Q: The target is dihydroorotate dehydrogenase from Rhodobacterales, and the starting design is a minibinder of 92 residues.

Target sequence: MLIFKILRRPDWDAFRAAGATAGFGIDLVDGFIHFSTAAQVAETAARHFATQSDLVLLALQADALGADLKWEPSRGNALFPHLYRPMTLSDVLWDKSLPLGLSGHIFPEGLW

Starting design: PLSRKDKRFKKEAWEFAKIFANELLKELEGMSDEEKFRIVKKKLIEELKKEKAAAKDEPLAKYYQFLIDEAEYASNLQQLIALVERGEGQRI

Here is the predicted structure of the unmutated complex.
Amino acid sequence: MLIFKILRRPDWDAFRAAGATAGFGIDLVDGFIHFSTAAQVAETAARHFATQSDLVLLALQADALGADLKWEPSRGNALFPHLYRPMTLSDVLWDKSLPLGLSGHIFPEGLW
Amino acid sequence: PLSRKDKRFKKEAWEFAKIFANELLKELEGMSDEEKFRIVKKKLIEELKKEKAAAKDEPLAKYYQFLIDEAEYASNLQQLIALVERGEGQRI
Repeated sequence: MLIFKILRRPDWDAFRAAGATAGFGIDLVDGFIHFSTAAQVAETAARHFATQSDLVLLALQADALGADLKWEPSRGNALFPHLYRPMTLSDVLWDKSLPLGLSGHIFPEGLW
Repeated sequence: PLSRKDKRFKKEAWEFAKIFANELLKELEGMSDEEKFRIVKKKLIEELKKEKAAAKDEPLAKYYQFLIDEAEYASNLQQLIALVERGEGQRI
């Protein structure tokens, strides 16, 4: 099952240069890395990245992340994937630009 | 998950930002969105910095710092409103 992270391009650049990250923005305060499922990611973009351009979408394989990935209640009491360790570049399956269209962000086909 | 204490700090920081921004927006009723953005951004950041400086708990100060950073990044009124209206417990 794929899970997703939306990044601002400078954050992605810094992650690539460092090879690992403890997270971005609120992740660093909360103490775990927030991810979204395919069903959740469009709302995440709308709530937290509205009108922002130059975004990157990362995909990770949830089954490969190990026991530090936990599914916890968050928005609307739905279970969201939270990673309780640094994310490494080897955890990332692929990265893609997430462009801003007229009606919000345009996601790659086949996330579902 | 967040501890009960950290949830309270997060809620406190967002409630402050939301109340302050909304009260200020009421005072600015009738102004253009560009004028509202300029004034609200400046005053919200100033007040968040005061709250961060007064915070006695490191997690609370860090939540205020996150709000400051996001408000500085914001480039329009919609982004500022989205930031403060997210409320406690909202996650990416």

How does this design sit on the target?

A: Every structure and outcome here is predicted, and none rests on a binding measurement. The binder gathers several residues around the target's Gly25, Ile26, Val29 and Asp30. Its Lys10, in helix 1, lies against Ile26 and forms a salt bridge with Asp30. From helix 3, its Tyr63 covers Ile26 and Val29 and hydrogen-bonds to Asp30, while its Phe66 rests on Gly25 and Ile26.

Further along, binder Glu70 and Tyr73 meet target Arg8, and binder Asn76, Gln78 and Gln79 surround target Thr51. Binder Arg86, Arg91 and Ile92 reach target His48, with Arg91 also touching target His34. At the other end of the chain, binder Pro1 and Leu2 lean on target Glu72 and Asp30, respectively.

Q: The first round makes the edit Pro59→Lys in helix 3 of the binder. What happens?

A: Computed binding goes up sharply, and this variant becomes the working design. The proline has no lasting contact with the target, whereas the lysine hydrogen-bonds to the backbone of target Val29. Its long side chain ends in an amine well suited to a backbone carbonyl. Removing a proline may also help the helix, so the gain could have more than one source.

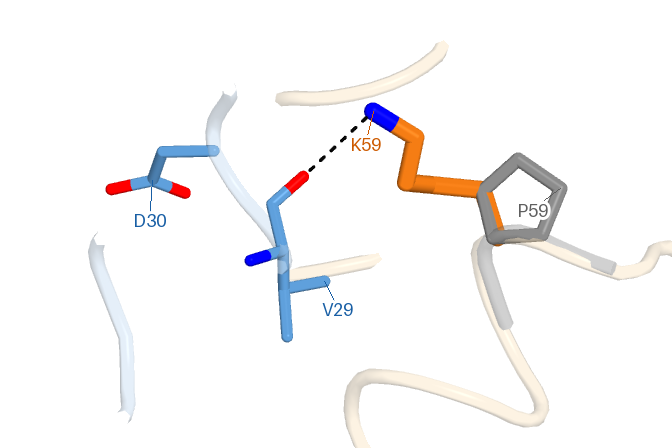
Pro59→Lys is shown near target Val29 and Asp30, with the old side chain gray, the new one orange and target residues blue. Dashes in these pictures mark polar contacts in a single prediction; a bond that most other predictions lack is treated as absent in the text.

Q: What about Gly89→Pro, in the binder's C-terminal loop?

A: It is predicted to be neutral, so the working design keeps glycine. Neither residue holds a steady contact with the target. Binder Arg86 does lose its hydrogen bonds and packing with target His48, perhaps because proline reshapes the loop, yet there is no evident net cost.

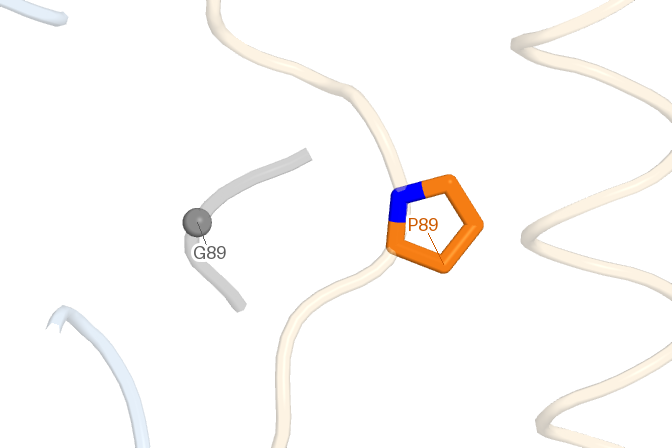
Gly89→Pro is shown with the old binder laid onto the new pose and no target residue near enough to draw.

Q: How does Lys10→His in helix 1 fare?

A: It comes out far behind in the prediction and is dropped. Lysine lays its hydrocarbon stem on target Ile26 and pairs its charged tip with target Asp30. Histidine, shorter and mostly uncharged, keeps neither contact. Binder Trp14, which touches Ile26 in the working design, loses that contact too, which may deepen the loss.

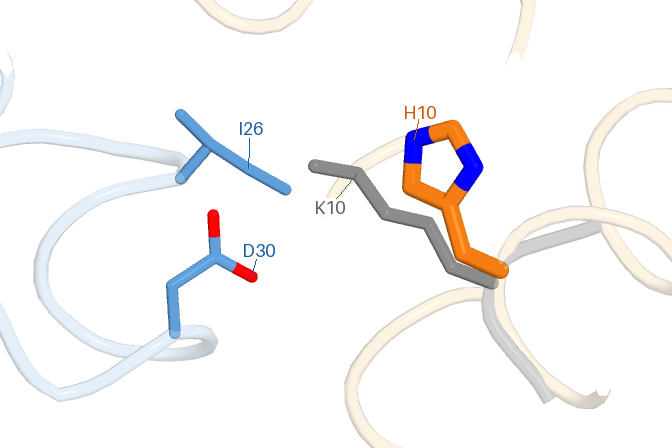
Lys10→His is shown beside target Ile26 and Asp30.

Q: And Tyr63→Met in helix 3?

A: That variant is far inferior by the score, and tyrosine stays. The ring covers target Ile26 and Val29, and the residue also hydrogen-bonds to target Asp30. Methionine has neither ring nor hydroxyl, a likely reason for the loss. The variant cannot be placed reliably on the target, so its own contacts are unknown.

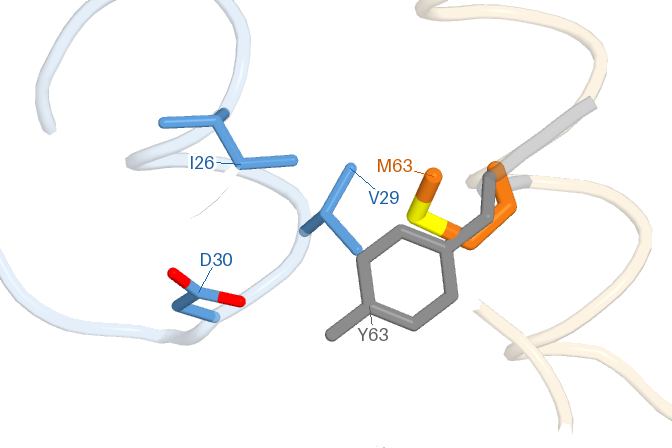
Tyr63→Met is shown with target Ile26, Val29 and Asp30.

Q: What does Arg91→Gly do, near the binder's C terminus?

A: It is predicted to be beneficial and joins Lys59 in the working design. Although Arg91 touches the target in the starting design, it has no stable contact going into this round. Gly91 makes backbone hydrogen bonds to target Thr44, Ser74 and Arg75, while binder Arg86 gives up a bond to the backbone of target His48. Glycine's flexibility probably lets the tail settle where its main chain finds partners.

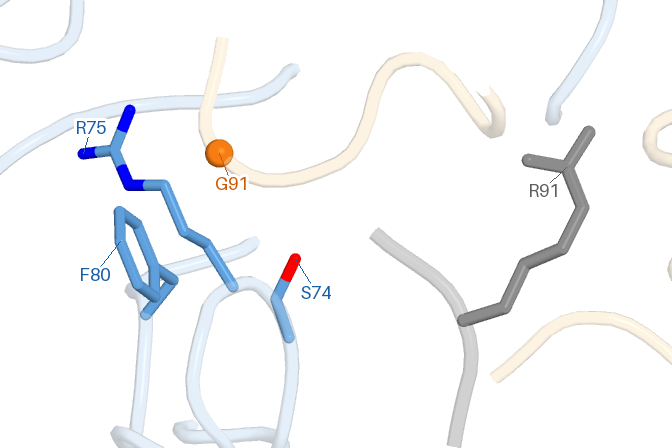
Arg91→Gly is shown with target Ser74, Arg75 and Phe80, the old binder laid onto the new pose.

Q: The next round tries Ala82→Asp in helix 4. What is the result?

A: Computed binding stays about level, and alanine is retained. Alanine only grazes target Arg47, and aspartate only grazes target Ala46, Arg47 and Ala50. An acid near an arginine might seem attractive, but no salt bridge appears.

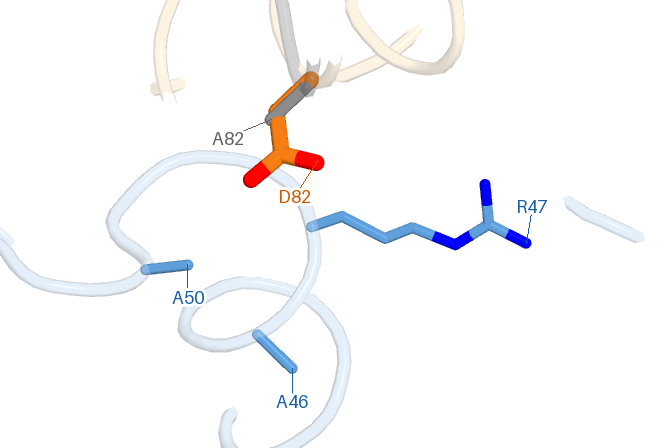
Ala82→Asp is shown near target Ala46, Arg47 and Ala50.

Q: What comes of Gln90→Tyr in the C-terminal loop?

A: The two designs are about equal by the score, so nothing is carried forward. Glutamine makes a backbone hydrogen bond with target His48 and rests against target Ser74. Tyrosine replaces these with packing against His48, apparently an even trade.

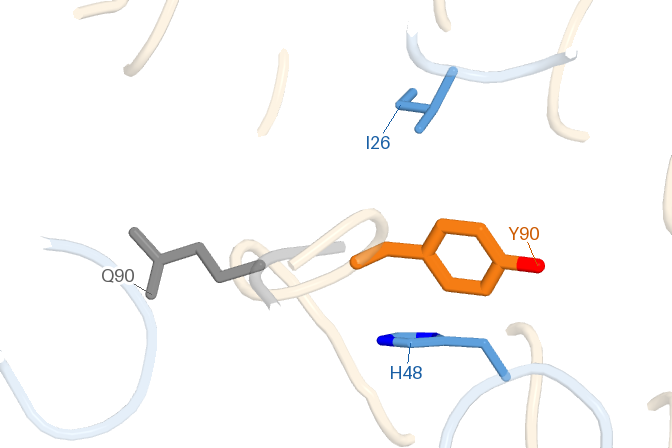
Gln90→Tyr is shown with target Ile26 and His48, the old binder laid onto the new pose.

Q: And Gln90→Asn at the same position?

A: This is also predicted to be neutral, and Gln90 remains. The shorter amide gives up glutamine's contacts and merely brushes target His48, Ser74 and Arg75. Together with the tyrosine result, this suggests that little depends on the particular contacts made here.

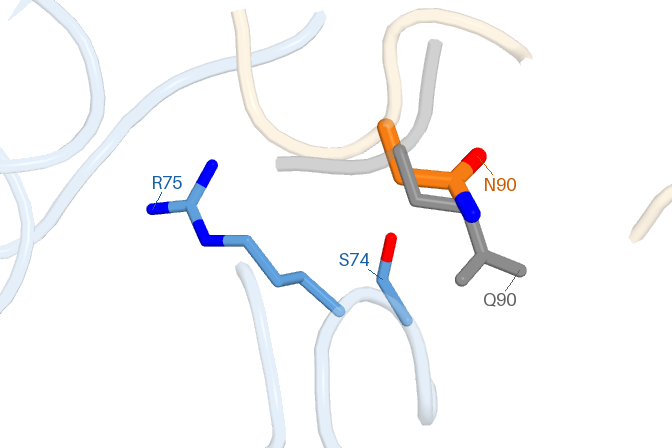
Gln90→Asn is shown beside target Ser74 and Arg75.

Q: Moving to the N-terminal loop, what about Leu2→Val?

A: Computed binding goes down steeply, so leucine is kept. Both residues lie against target Asp30 and Phe32, and the contacts therefore do not explain the drop. Valine is shorter and branches closer to the backbone, so it may fit the same surface less snugly.

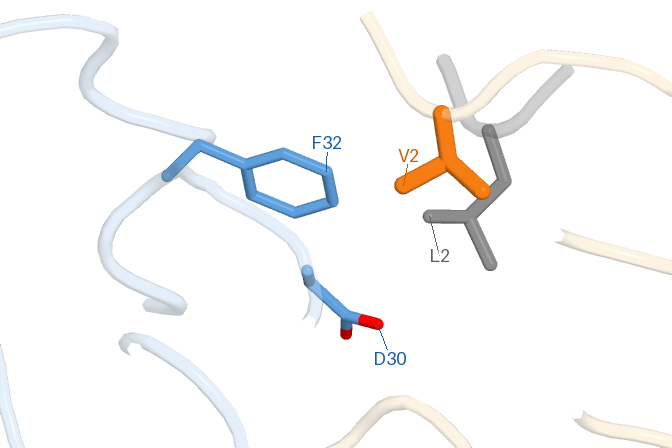
Leu2→Val is shown with target Asp30 and Phe32.

Q: How does Tyr73→Ser in helix 3 turn out?

A: It is predicted to be strongly deleterious and is set aside. Tyrosine lies against target Arg8, while serine makes no persistent contact. An aromatic ring offers a broad face to an arginine side chain, and serine is probably too small to substitute.

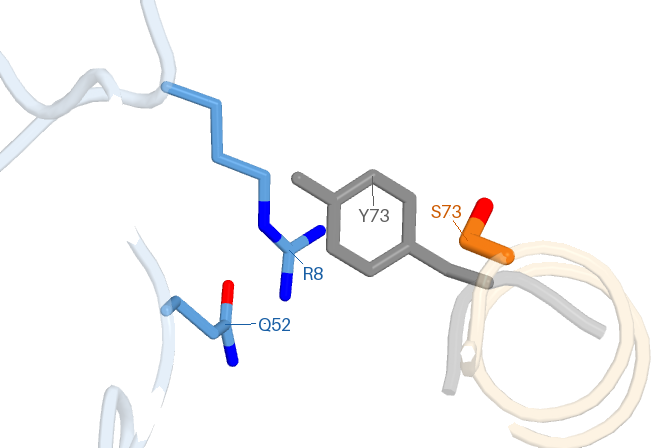
Tyr73→Ser is shown near target Arg8 and Gln52.

Q: What follows from Gln79→Glu in helix 4?

A: The variant comes out behind in the prediction, leaving glutamine in place. Both residues hydrogen-bond to target Thr51, so no lost contact accounts for it. One possibility is that the new negative charge is costly to draw out of water when its partner is only a neutral threonine.

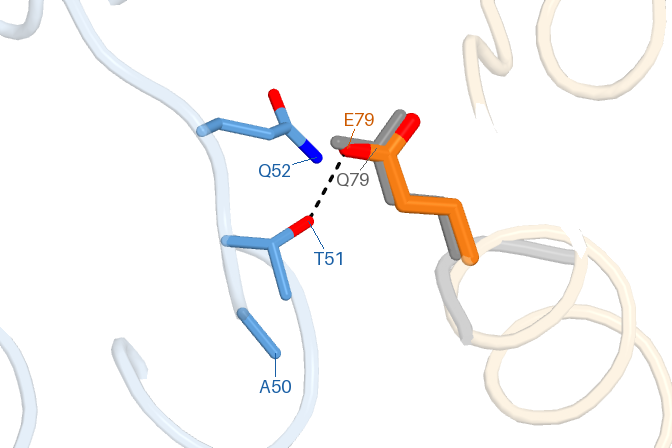
Gln79→Glu is shown with target Ala50, Thr51 and Gln52.

Q: Further along helix 4, what does Arg86→Ser do?

A: It is superior by the score, and Ser86 enters the working design alongside Lys59 and Gly91. Arginine hydrogen-bonds to target His48 and presses against it, whereas serine hardly reaches it, so the contacts alone do not explain the gain. A small neutral residue might relieve crowding, or repulsion from nearby target Arg47. The Gly89→Pro round likewise suggests that the arginine's contacts are dispensable.

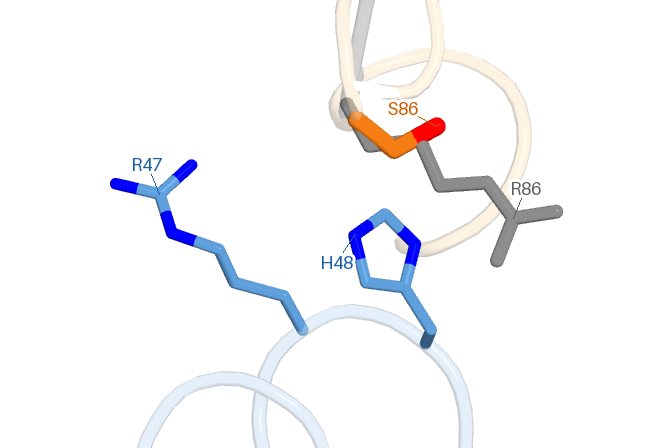
Arg86→Ser is shown beside target Arg47 and His48.

Q: Back in helix 3, how does Tyr73→Phe compare?

A: It comes out about even in the prediction, and the working design keeps tyrosine. Phenylalanine preserves the packing against target Arg8 and also touches target Gln52. Set beside the serine result, this implies that the ring matters and the hydroxyl adds little.

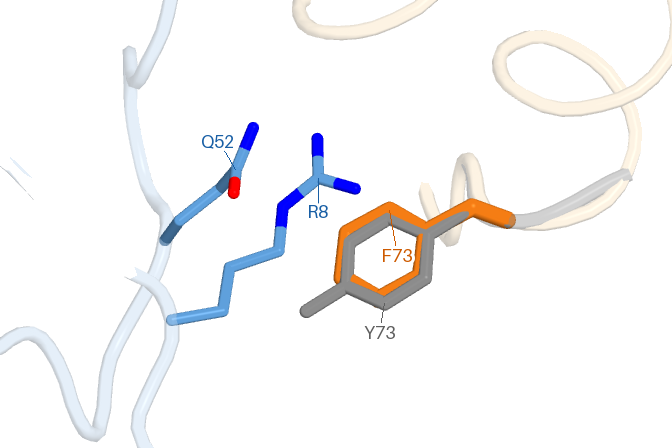
Tyr73→Phe is shown with target Arg8 and Gln52.

Q: What about Glu70→Asp, a turn away on that helix?

A: Computed binding goes down, and the edit is not kept. Either acid forms a salt bridge with target Arg8, and the variant even gains a contact between binder Gln79 and target Gln52. The cause is thus unclear, though the shorter aspartate may reach the arginine with poorer geometry.

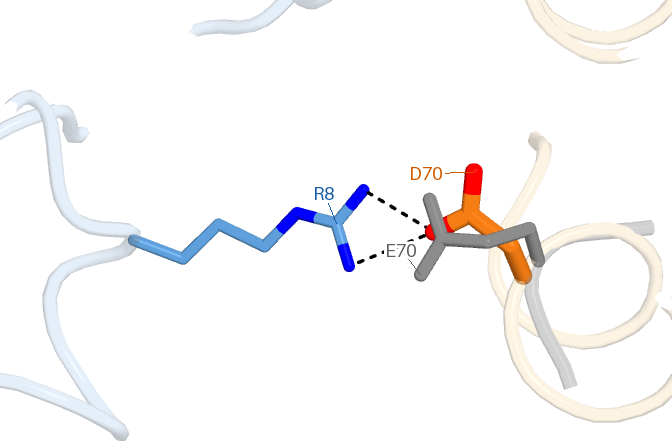
Glu70→Asp is shown beside target Arg8.

Q: What happens with Lys10→Ala in helix 1?

A: The variant is inferior by the score, so lysine stays. Alanine loses both the packing against target Ile26 and the salt bridge to target Asp30. Histidine loses the same contacts with a larger penalty, possibly because it also disturbs binder Trp14, although the working design differs between those rounds.

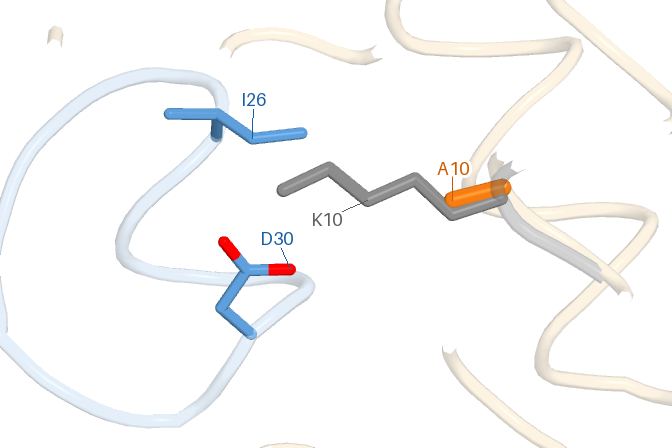
Lys10→Ala is shown near target Ile26 and Asp30.

Q: And Phe66→Glu in helix 3?

A: This edit is predicted to be highly deleterious and is discarded. Phenylalanine covers target Gly25 and Ile26, where glycine's lack of a side chain lets a flat ring come close. No trustworthy placement emerges for the glutamate variant. Presumably a charged group suits this nonpolar patch poorly, especially with target Asp30 nearby.

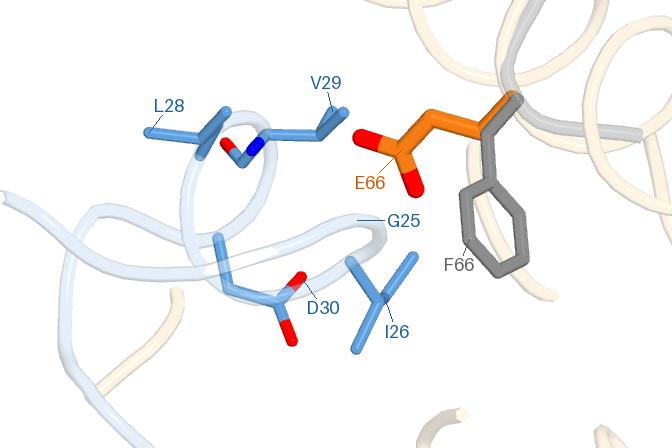
Phe66→Glu is shown with target Gly25, Ile26, Leu28, Val29 and Asp30, the variant laid onto the earlier design's pose.

Q: How does Lys59→Tyr, in the same helix, fare?

A: It comes out behind in the prediction, and Lys59 is retained. The hydrogen bond to the backbone of target Val29 disappears, and tyrosine only skims that residue. Since neither proline nor tyrosine makes this bond, lysine's advantage probably goes beyond simply replacing a proline.

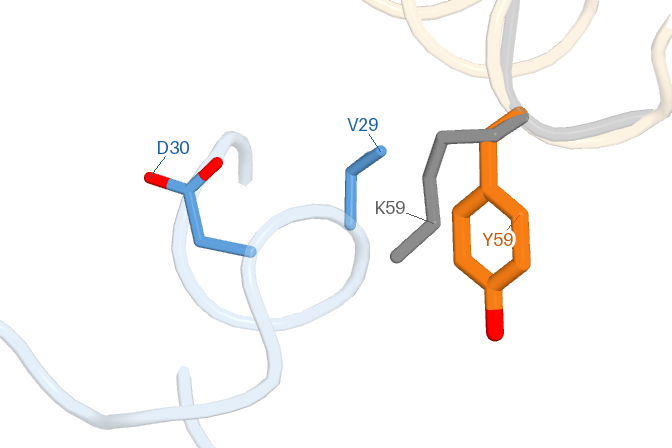
Lys59→Tyr is shown near target Val29 and Asp30.

Q: What is the effect of Gly89→Thr in the C-terminal loop?

A: Computed binding is essentially unchanged, so glycine stays. Unlike glycine, threonine settles against target Ile26. Binder Gln90 also gains packing with target Ser74 and Phe80, and binder Gly91 gains a backbone hydrogen bond to target Ser36. These additions bring no clear advantage, perhaps because the loop pays to adopt that shape.

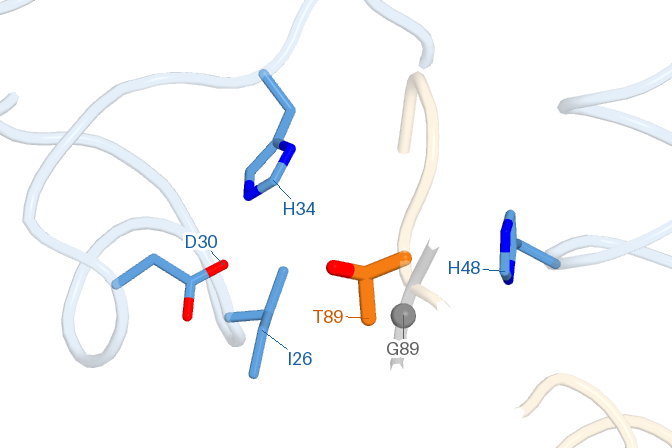
Gly89→Thr is shown with target Ile26, Asp30, His34 and His48.

Q: What about Lys10→Arg in helix 1?

A: It is predicted to be neutral, and the working design keeps lysine. Arginine preserves both the packing against target Ile26 and the salt bridge with target Asp30, while binder Tyr73 picks up a contact with target Gln52. A long, positively charged side chain seems to be what histidine and alanine fail to supply.

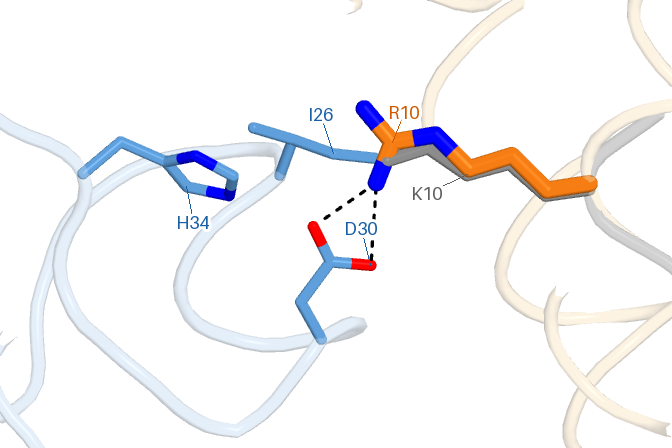
Lys10→Arg is shown beside target Ile26, Asp30 and His34.

Q: Which design stands highest overall?

A: The one carrying Pro59→Lys, Arg91→Gly and Arg86→Ser. It comes out far ahead of the starting design in the prediction, and its interface is modelled with confidence.

Final design: PLSRKDKRFKKEAWEFAKIFANELLKELEGMSDEEKFRIVKKKLIEELKKEKAAAKDEKLAKYYQFLIDEAEYASNLQQLIALVESGEGQGI

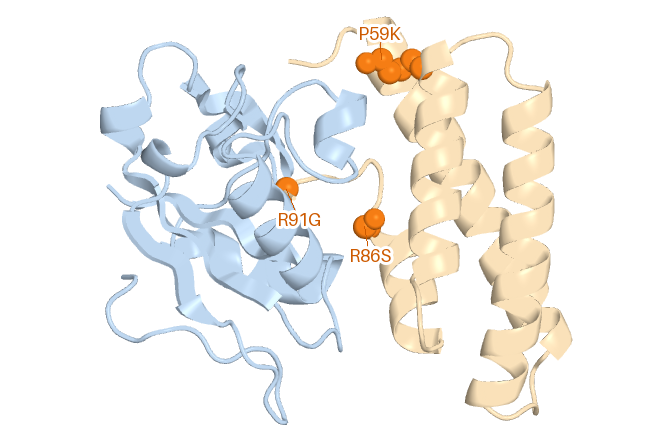
The whole final complex is shown with the target pale blue, the binder pale orange and the side chains that differ from the start as orange spheres.

Q: What does this target want from a binder?

A: The predictions favor close cover of target Gly25, Ile26 and Val29, with polar partners for target Asp30. On the binder, that means an aromatic ring at 66, tyrosine at 63 and lysine or arginine at 10. They also favor lysine at 59 to reach the backbone of target Val29, and leucine over valine at 2, against target Asp30 and Phe32.

Target Arg8 is best served by glutamate at binder position 70 and a ring at 73, either tyrosine or phenylalanine. Beside target Thr51, neutral glutamine is preferred at 79. Toward the binder's C terminus, the predictions favor small residues over arginine: serine at 86, and glycine at 91, whose backbone bonds to target Ser74 and Arg75. Binder positions 82, 89 and 90 tolerate the edits tried without gaining from them.

The changes to avoid, by these predictions, are removing the interface rings, shortening binder Leu2 or Glu70, giving up the long positive side chains at 10 and 59, and placing an acid at 66 or 79. Extra contacts in the C-terminal loop do not by themselves raise computed binding.